Nanobody substitutions against a bacterial tetratricopeptide repeat protein

Target, a bacterial tetratricopeptide repeat protein: MNALKNSKDMAKKTPDMVGELIETGEFYILNQKYSEAVKVLKEARELDDSNPLLHYLYGLALEGTNDFEKAKREFRRALELDPDHTEAREHLDKLVGQ

Starting nanobody (the binder), numbered sequentially along its chain: EVQLQASGGGLVQPGGSLRLSCAASGISISGFSMSWYRQAPGKQREVVATILISDNPLYQDSVEGRFTISRDMAKNTVYLQMNSLKPEDTAVYFCNAYFFGPRFLQYWGQGTQVTVSS

Backbone model:
Amino acid sequence: MNALKNSKDMAKKTPDMVGELIETGEFYILNQKYSEAVKVLKEARELDDSNPLLHYLYGLALEGTNDFEKAKREFRRALELDPDHTEAREHLDKLVGQ
Amino acid sequence: EVQLQASGGGLVQPGGSLRLSCAASGISISGFSMSWYRQAPGKQREVVATILISDNPLYQDSVEGRFTISRDMAKNTVYLQMNSLKPEDTAVYFCNAYFFGPRFLQYWGQGTQVTVSS
Repeated sequence: MNALKNSKDMAKKTPDMVGELIETGEFYILNQKYSEAVKVLKEARELDDSNPLLHYLYGLALEGTNDFEKAKREFRRALELDPDHTEAREHLDKLVGQ
Repeated sequence: EVQLQASGGGLVQPGGSLRLSCAASGISISGFSMSWYRQAPGKQREVVATILISDNPLYQDSVEGRFTISRDMAKNTVYLQMNSLKPEDTAVYFCNAYFFGPRFLQYWGQGTQVTVSS
């Protein structure tokens, strides 16, 4: 079995579920699977909502499903957590300025 | 200068195997998620496989179980092992690196042709 697996055969003992959900969300966003991204990023937010990257990505996914009110809220939350988040600011400005 | 050098394409019969390589310079692949994309004539470019920064692989449904993405940090190289190749796998394959930070970074390599034909 030449498996492409995590760095070890062992199952993760304490999986980083939030980190994995975020990375999966990134994959979905990059491939324009926005509805799938919304599902996994909502789950990540329910587990830990303190990461500005999470809120930025969730904003992107919501924007991709045309949920613009929620997208603006998530971009603002990303900027509260990291005022220097360039991508979140650009997306928020675009949505607000119409 | 960031460069992603893809190689290993070729002509193979159905059921055959190929291994693609993507050698990176100008970045460390350990800091990026690395993907293979493909584009068949007249079709949009599509993701085939991604190895995430966490080392977790993700696959397109049509290649899961047949393709394996991996990486070698010492050689700064990402691989795509393609087994049980089918004519529908015929495409130009591209290596991609991306990082979602406050600023999104993305780099593309040139393509390598894979042709699966009798």

All structures and binding effects here are computed rather than measured, and they may be mistaken.

1. Q: The binder's Asn56, in CDR2, has no steady contact with the target. What does Asn56Arg do? A: The predicted effect is positive, and this design becomes the parent. Arg56 hydrogen-bonds to the target's Thr24 and to the backbone of Glu20. Its long, positively charged side chain probably reaches an acidic stretch of helix that asparagine cannot.

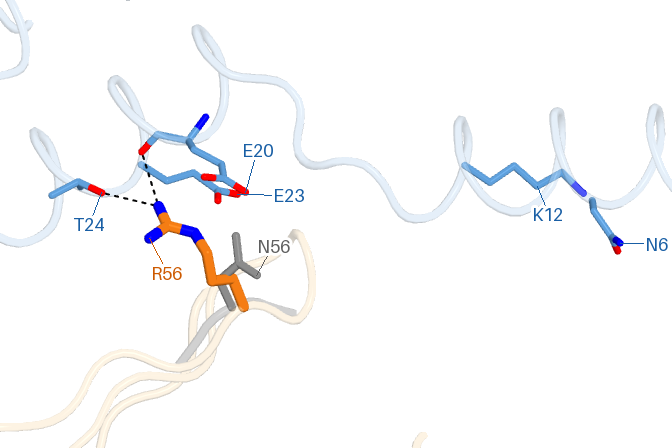
Asn56Arg near the target's Glu20, Glu23 and Thr24, with the old side chain gray, the new one orange and target residues blue. In every panel, a dashed line is a polar contact in that particular model; a bond that most other predictions lack is treated as absent in the text.

2. Q: Phe100, in the binder's CDR3, rests against the target's Glu26 and Leu57. How does Phe100Ile fare? A: It ranks far lower than the parent. The pose shifts and Ile100 meets the target's Leu53 instead, while the binder loses hydrogen bonds from Tyr37 to Asn31 and from the Ser54 backbone to Glu23. A side chain that branches so near the backbone may fit this site poorly.

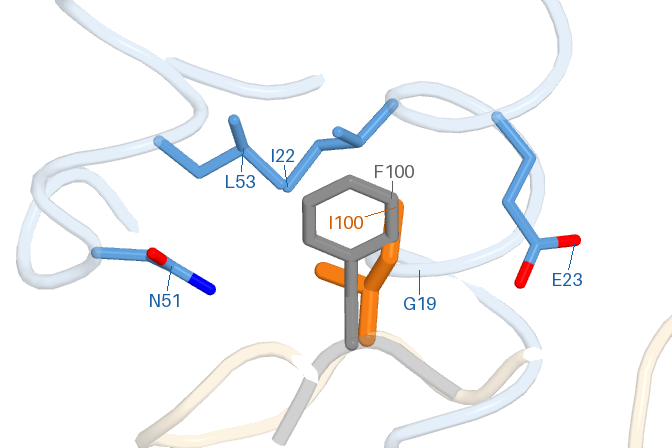
Phe100Ile with the target's Ile22, Glu23 and Leu53, the parent overlaid on the variant's pose.

3. Q: The binder's Arg103, also in CDR3, lies against the target's Thr86. What follows from Arg103Tyr? A: Predicted binding is weaker. Tyr103 gives up Thr86 and only grazes the target's Glu87. Arginine's flexible reach, and its positive charge near that glutamate, may both be missed.

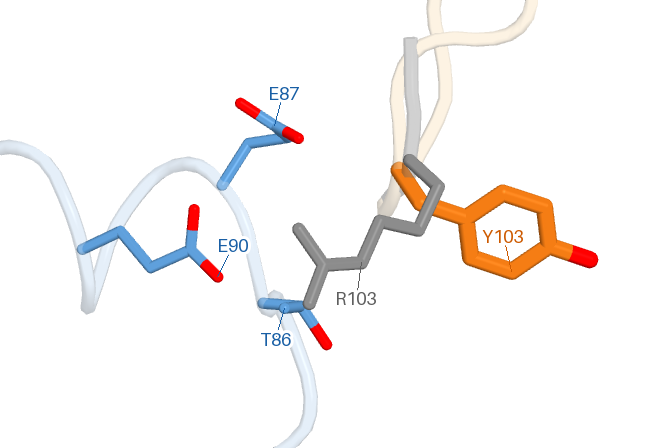
Arg103Tyr beside the target's Thr86, Glu87 and Glu90.

4. Q: Pro102 in CDR3 touches the target's His85 and forms a backbone-to-backbone hydrogen bond with Glu87. What happens with Pro102Ser? A: The substitution is predicted to be neutral, and the parent stays. Ser102 keeps both interactions, suggesting that the path of the backbone matters more here than the proline ring.

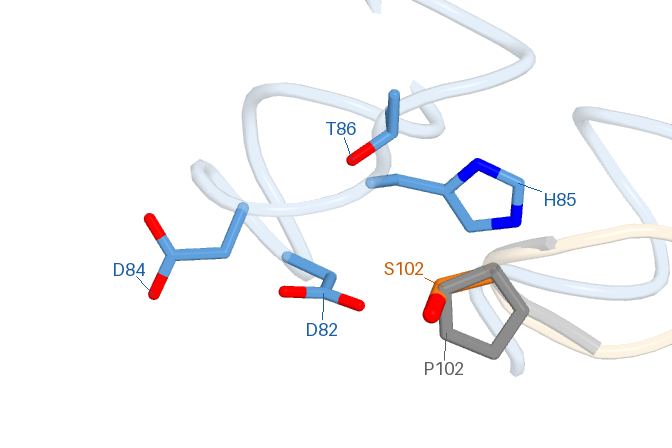
Pro102Ser by the target's Asp82, Asp84, His85 and Thr86.

5. Q: Leu52 in CDR2 sits against the target's Glu23. How does Leu52Arg compare? A: It ranks lower. Arg52 keeps that contact and forms a salt bridge with Glu23, as does the binder's Arg56. However, Arg56 loses its bond to the Glu20 backbone, and the Tyr37 and Ser54 backbone bonds go too. Neighboring arginines may compete for the same glutamate, so an added salt bridge need not help.

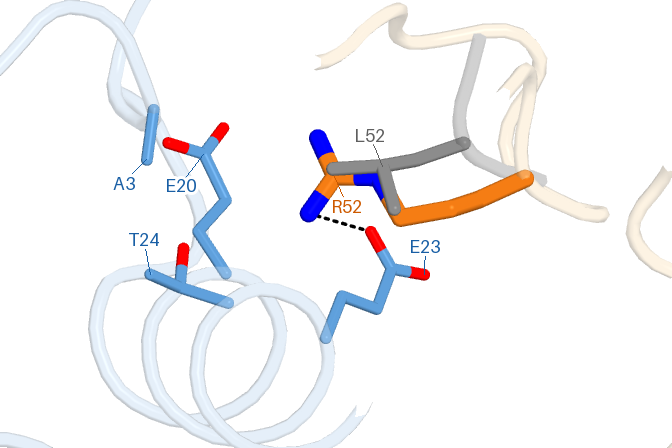
Leu52Arg with the target's Glu20, Glu23 and Thr24.

6. Q: Phe104 in CDR3 leans on the target's Glu87 and hydrogen-bonds to it through the backbone. What is the effect of Phe104Tyr? A: The predicted effect is negative. Tyr104 retains both interactions; elsewhere, the binder's Phe100 gains contact with Leu30 and Tyr37 loses its bond to Asn31. The added hydroxyl finds no partner, but the contacts do not clearly explain the drop.

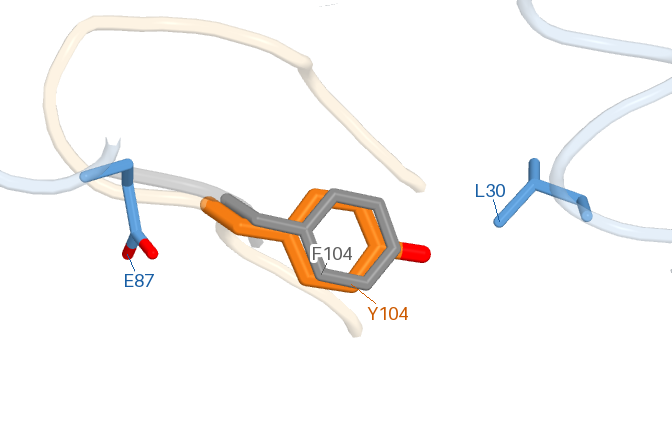
Phe104Tyr near the target's Leu30 and Glu87.

7. Q: Gly101 in CDR3 only brushes the target's His85 and Glu87. What comes of Gly101Ala? A: It is predicted to be deleterious. Ala101 touches the target's Leu53, but the binder's Pro102 loses its backbone bond with Glu87. Glycine probably allows a loop shape that even a methyl group disturbs.

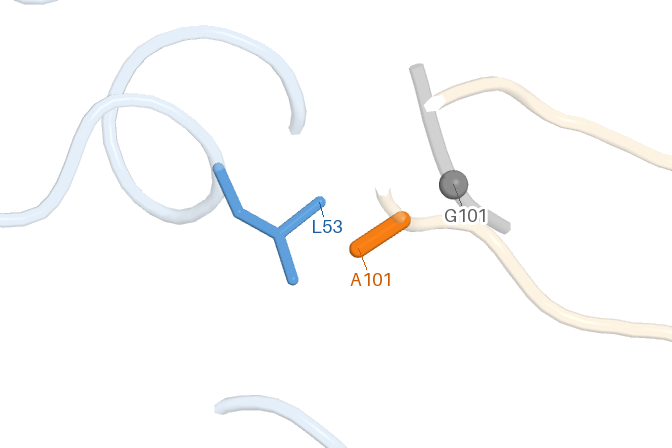
Gly101Ala and the target's Leu53.

8. Q: The parent's Phe100 contacts the target's Glu26 and Leu57. Where does Phe100Leu rank? A: About level with the parent, which is kept. Leu100 holds on to Glu26 but not Leu57. The binder gains a Val47 contact with Leu30 and salt bridges from Arg56 to Glu23 and Asp61 to Lys33, while losing the Tyr37 and Ser54 backbone bonds. Leucine branches farther out than isoleucine, as phenylalanine does, which may explain why it is tolerated.

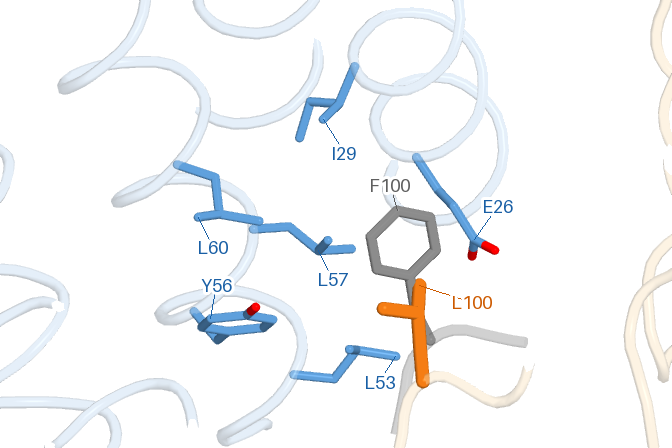
Phe100Leu among the target's Glu26, Leu53, Tyr56 and Leu57.

9. Q: At the same site by the target's Glu26 and Leu57, what does Phe100Met do? A: Predicted binding is weaker than the parent's. Met100 touches both residues and Leu30 as well, and the changes elsewhere match those seen with leucine. The contacts therefore do not account for the result, though holding a flexible methionine in place may carry a cost.

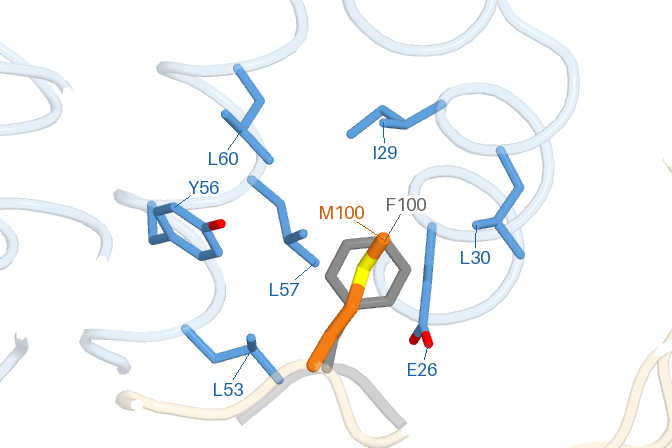
Phe100Met among the target's Glu26, Leu30 and Leu57.

10. Q: Ile53 in CDR2 makes only glancing contact with the target's Glu23. How does Ile53Asp turn out? A: The predicted effect is neutral, so isoleucine stays. Asp53 is just as loosely engaged. Tolerance of a negative charge near a glutamate suggests that this side chain mostly faces solvent.

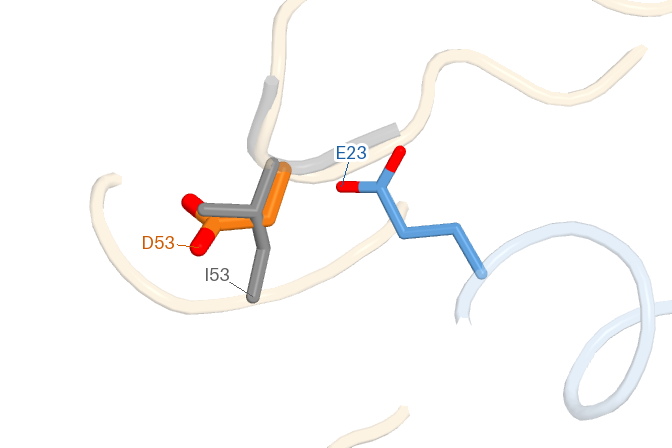
Ile53Asp beside the target's Glu23.

11. Q: The binder's Phe104 meets the target's Glu87 through close contact and a backbone bond. What does Phe104Ser bring? A: A lower rank. Ser104 preserves both interactions, Phe100 reaches the target's Leu30 and Pro102 adds a backbone bond with Thr86, but the Tyr37 and Ser54 backbone bonds disappear. The phenyl ring may provide bulk that supports the loop, which serine cannot supply.

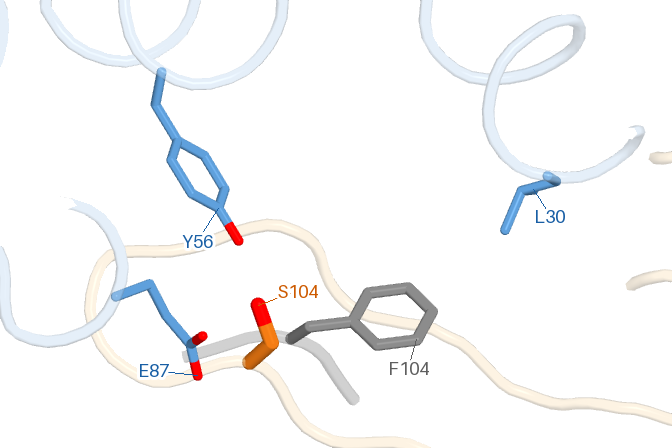
Phe104Ser with the target's Leu30, Tyr56 and Glu87.

12. Q: Gly101 lies at the fringe of the target's His85 and Glu87. What happens with Gly101Leu? A: The predicted effect is strongly negative. Leu101 contacts the target's Leu53, the pose shifts, and the binder's Pro102 and Phe104 both lose their backbone bonds to Glu87. Taken with alanine, this suggests that a larger side chain pulls the loop further from that anchor.

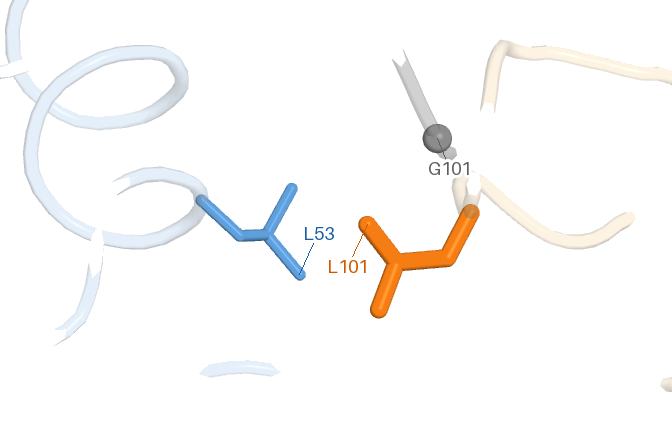
Gly101Leu and the target's Leu53.

13. Q: How does Phe100Tyr, which adds a hydroxyl to the ring against the target's Glu26 and Leu57, compare? A: It ranks lower. The binder adopts a different pose, with Tyr100 against the target's Ile22, Glu23 and Leu53. The original, largely hydrophobic site probably has no good place for a polar tip.

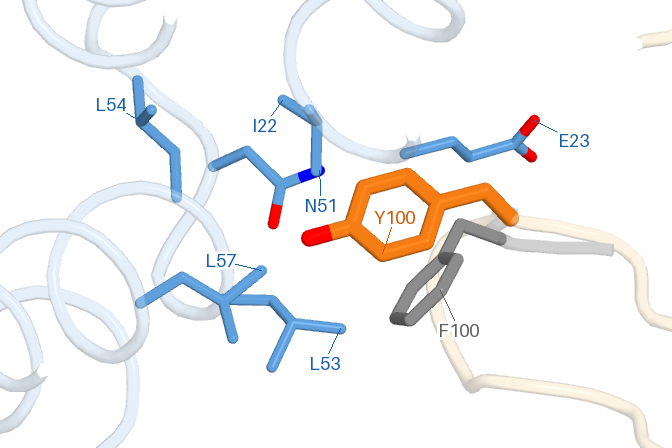
Phe100Tyr with the target's Ile22, Glu23 and Leu53, the parent overlaid on the variant's pose.

14. Q: The binder's Arg56 hydrogen-bonds to the target's Thr24 and the Glu20 backbone. What follows from Arg56Ser? A: It is predicted to be deleterious. Ser56 loses those bonds and scarcely reaches Glu20; Tyr37 also lets go of Asn31, while Phe100 picks up Leu30. As with the original asparagine, a short, uncharged side chain seems unable to span the gap.

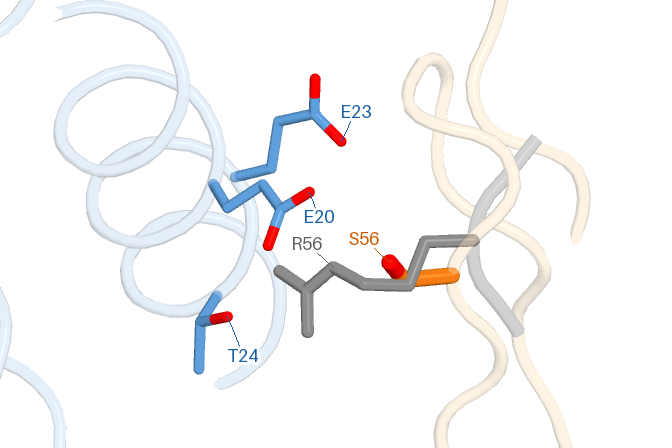
Arg56Ser near the target's Glu20, Glu23 and Thr24.

15. Q: The parent's Arg103 rests on the target's Thr86. What is the effect of Arg103Asn? A: Predicted binding is much weaker. Asn103 only skims Thr86 and Glu87, and Tyr37 loses its bond, although the binder's Phe100 gains Leu30 and Tyr56. Both replacements at 103 remove the charge and loosen the Thr86 contact, so either could matter; asparagine also offers less surface than tyrosine.

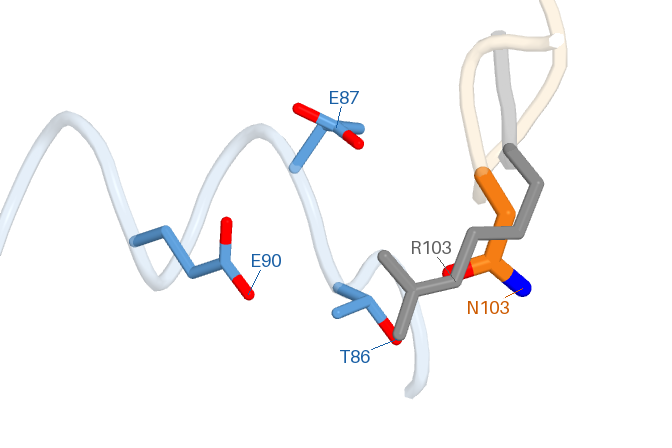
Arg103Asn beside the target's Thr86, Glu87 and Glu90.

16. Q: Ser54 in CDR2 hydrogen-bonds to the target's Glu23 through both side chain and backbone. How does Ser54Asn fare? A: It ranks far lower. Asn54 loses these bonds and is hardly in touch with Glu23, and the Tyr37 bond goes as well. New links from the binder's Asp61 to Lys33, Phe100 to Tyr56 and Pro102 to Thr86 do not compensate. Serine's short hydroxyl probably meets the carboxylate at a spacing that the longer amide cannot match.

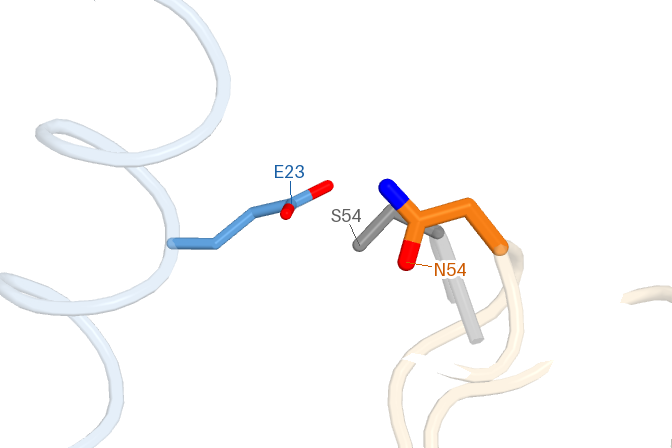
Ser54Asn and the target's Glu23.

17. Q: The binder's Pro102 contacts the target's His85 and bonds to the Glu87 backbone. What comes of Pro102His? A: The predicted effect is neutral, and proline is retained. His102 keeps those interactions, touches the target's Asp82 and Asp84, and hydrogen-bonds to Asp82. Such exposed polar contacts may gain little over contact with water.

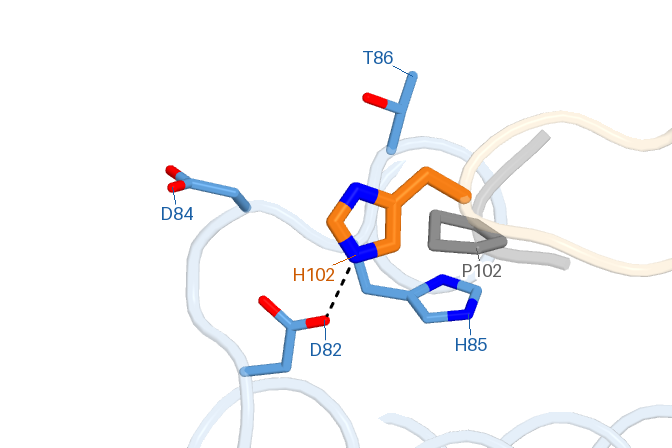
Pro102His by the target's Asp82, Asp84, His85 and Thr86.

18. Q: The parent's Leu52 lies against the target's Glu23. What does Leu52Phe do? A: It is predicted to be strongly beneficial, and this design becomes the parent. Phe52 still contacts Glu23. The binder's Arg56 gains a salt bridge to that residue, and framework Val47 gains contact with Leu30 and a backbone bond to Asn31, while the Tyr37 and Ser54 backbone bonds are lost. A broad, uncharged ring may seat CDR2 better on the helix without competing with Arg56, though similar changes in step 8 brought no gain.

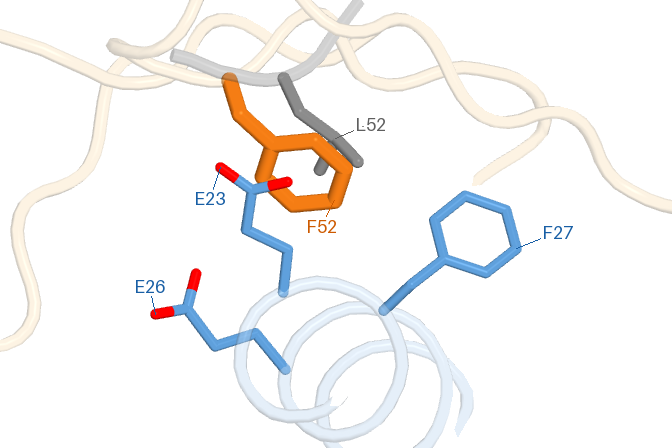
Leu52Phe with the target's Glu23, Glu26 and Phe27.

19. Q: In the new parent, Phe104 still touches the target's Glu87 and bonds to it through the backbone. How does Phe104Leu compare? A: Predicted binding is weaker. Leu104 makes only faint contact with Glu87. The binder's Phe52 gains contact with Phe27, but Arg56 loses a salt bridge with Glu20 and Tyr98 a hydrogen bond with Glu26. With tyrosine and serine also ranking lower, the plain phenyl ring seems to position this loop best.

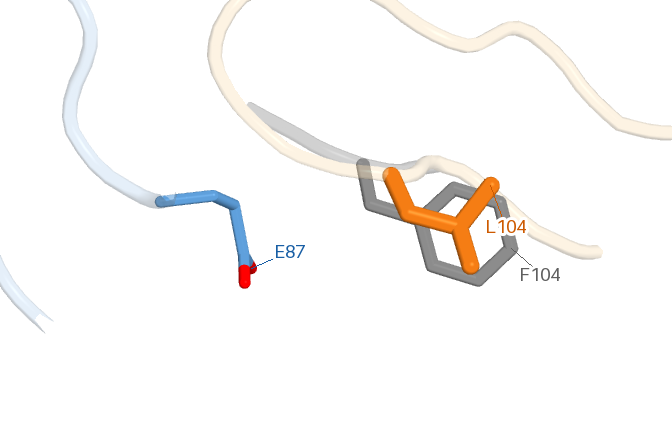
Phe104Leu beside the target's Glu87.

The best design overall comes from step 18 and carries Leu52Phe + Asn56Arg. It ranks far higher than the start, and its interface is predicted with confidence.

Final sequence: EVQLQASGGGLVQPGGSLRLSCAASGISISGFSMSWYRQAPGKQREVVATIFISDRPLYQDSVEGRFTISRDMAKNTVYLQMNSLKPEDTAVYFCNAYFFGPRFLQYWGQGTQVTVSS

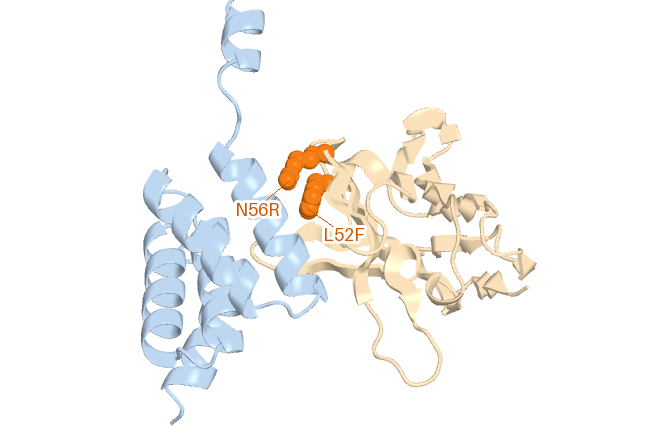
The final complex, with the target pale blue, the binder pale orange and the side chains that differ from the start as orange spheres.

What this target wants, according to the predictions, begins at its acidic helix around Glu20, Glu23 and Thr24. Here they favor an uncharged aromatic ring at binder position 52, a small hydroxyl at 54 and a long, positive arginine at 56, which forms salt bridges with both glutamates. Further along, the binder's Val47, Thr50 and Leu58 cover the target's Phe27, and Tyr98 lies against Leu30 while hydrogen-bonding to Glu26.

In CDR3, the predictions favor phenylalanine at 100, against the target's Glu26, Leu30, Tyr56 and Leu57, with leucine a tolerated alternative. They also favor glycine at 101, arginine at 103 and phenylalanine at 104, in a loop whose backbone bonds to the target's Thr86 and Glu87. Positions 53 and 102 accept the substitutions tried, without gain.

The predictions argue against arginine at 52, asparagine at 54, short side chains at 56, isoleucine, methionine or tyrosine at 100, and added bulk at 101. Extra contacts alone are a poor guide, especially when they come at the expense of the hydrogen bonds to Glu87 or the Ser54 side chain's hold on Glu23.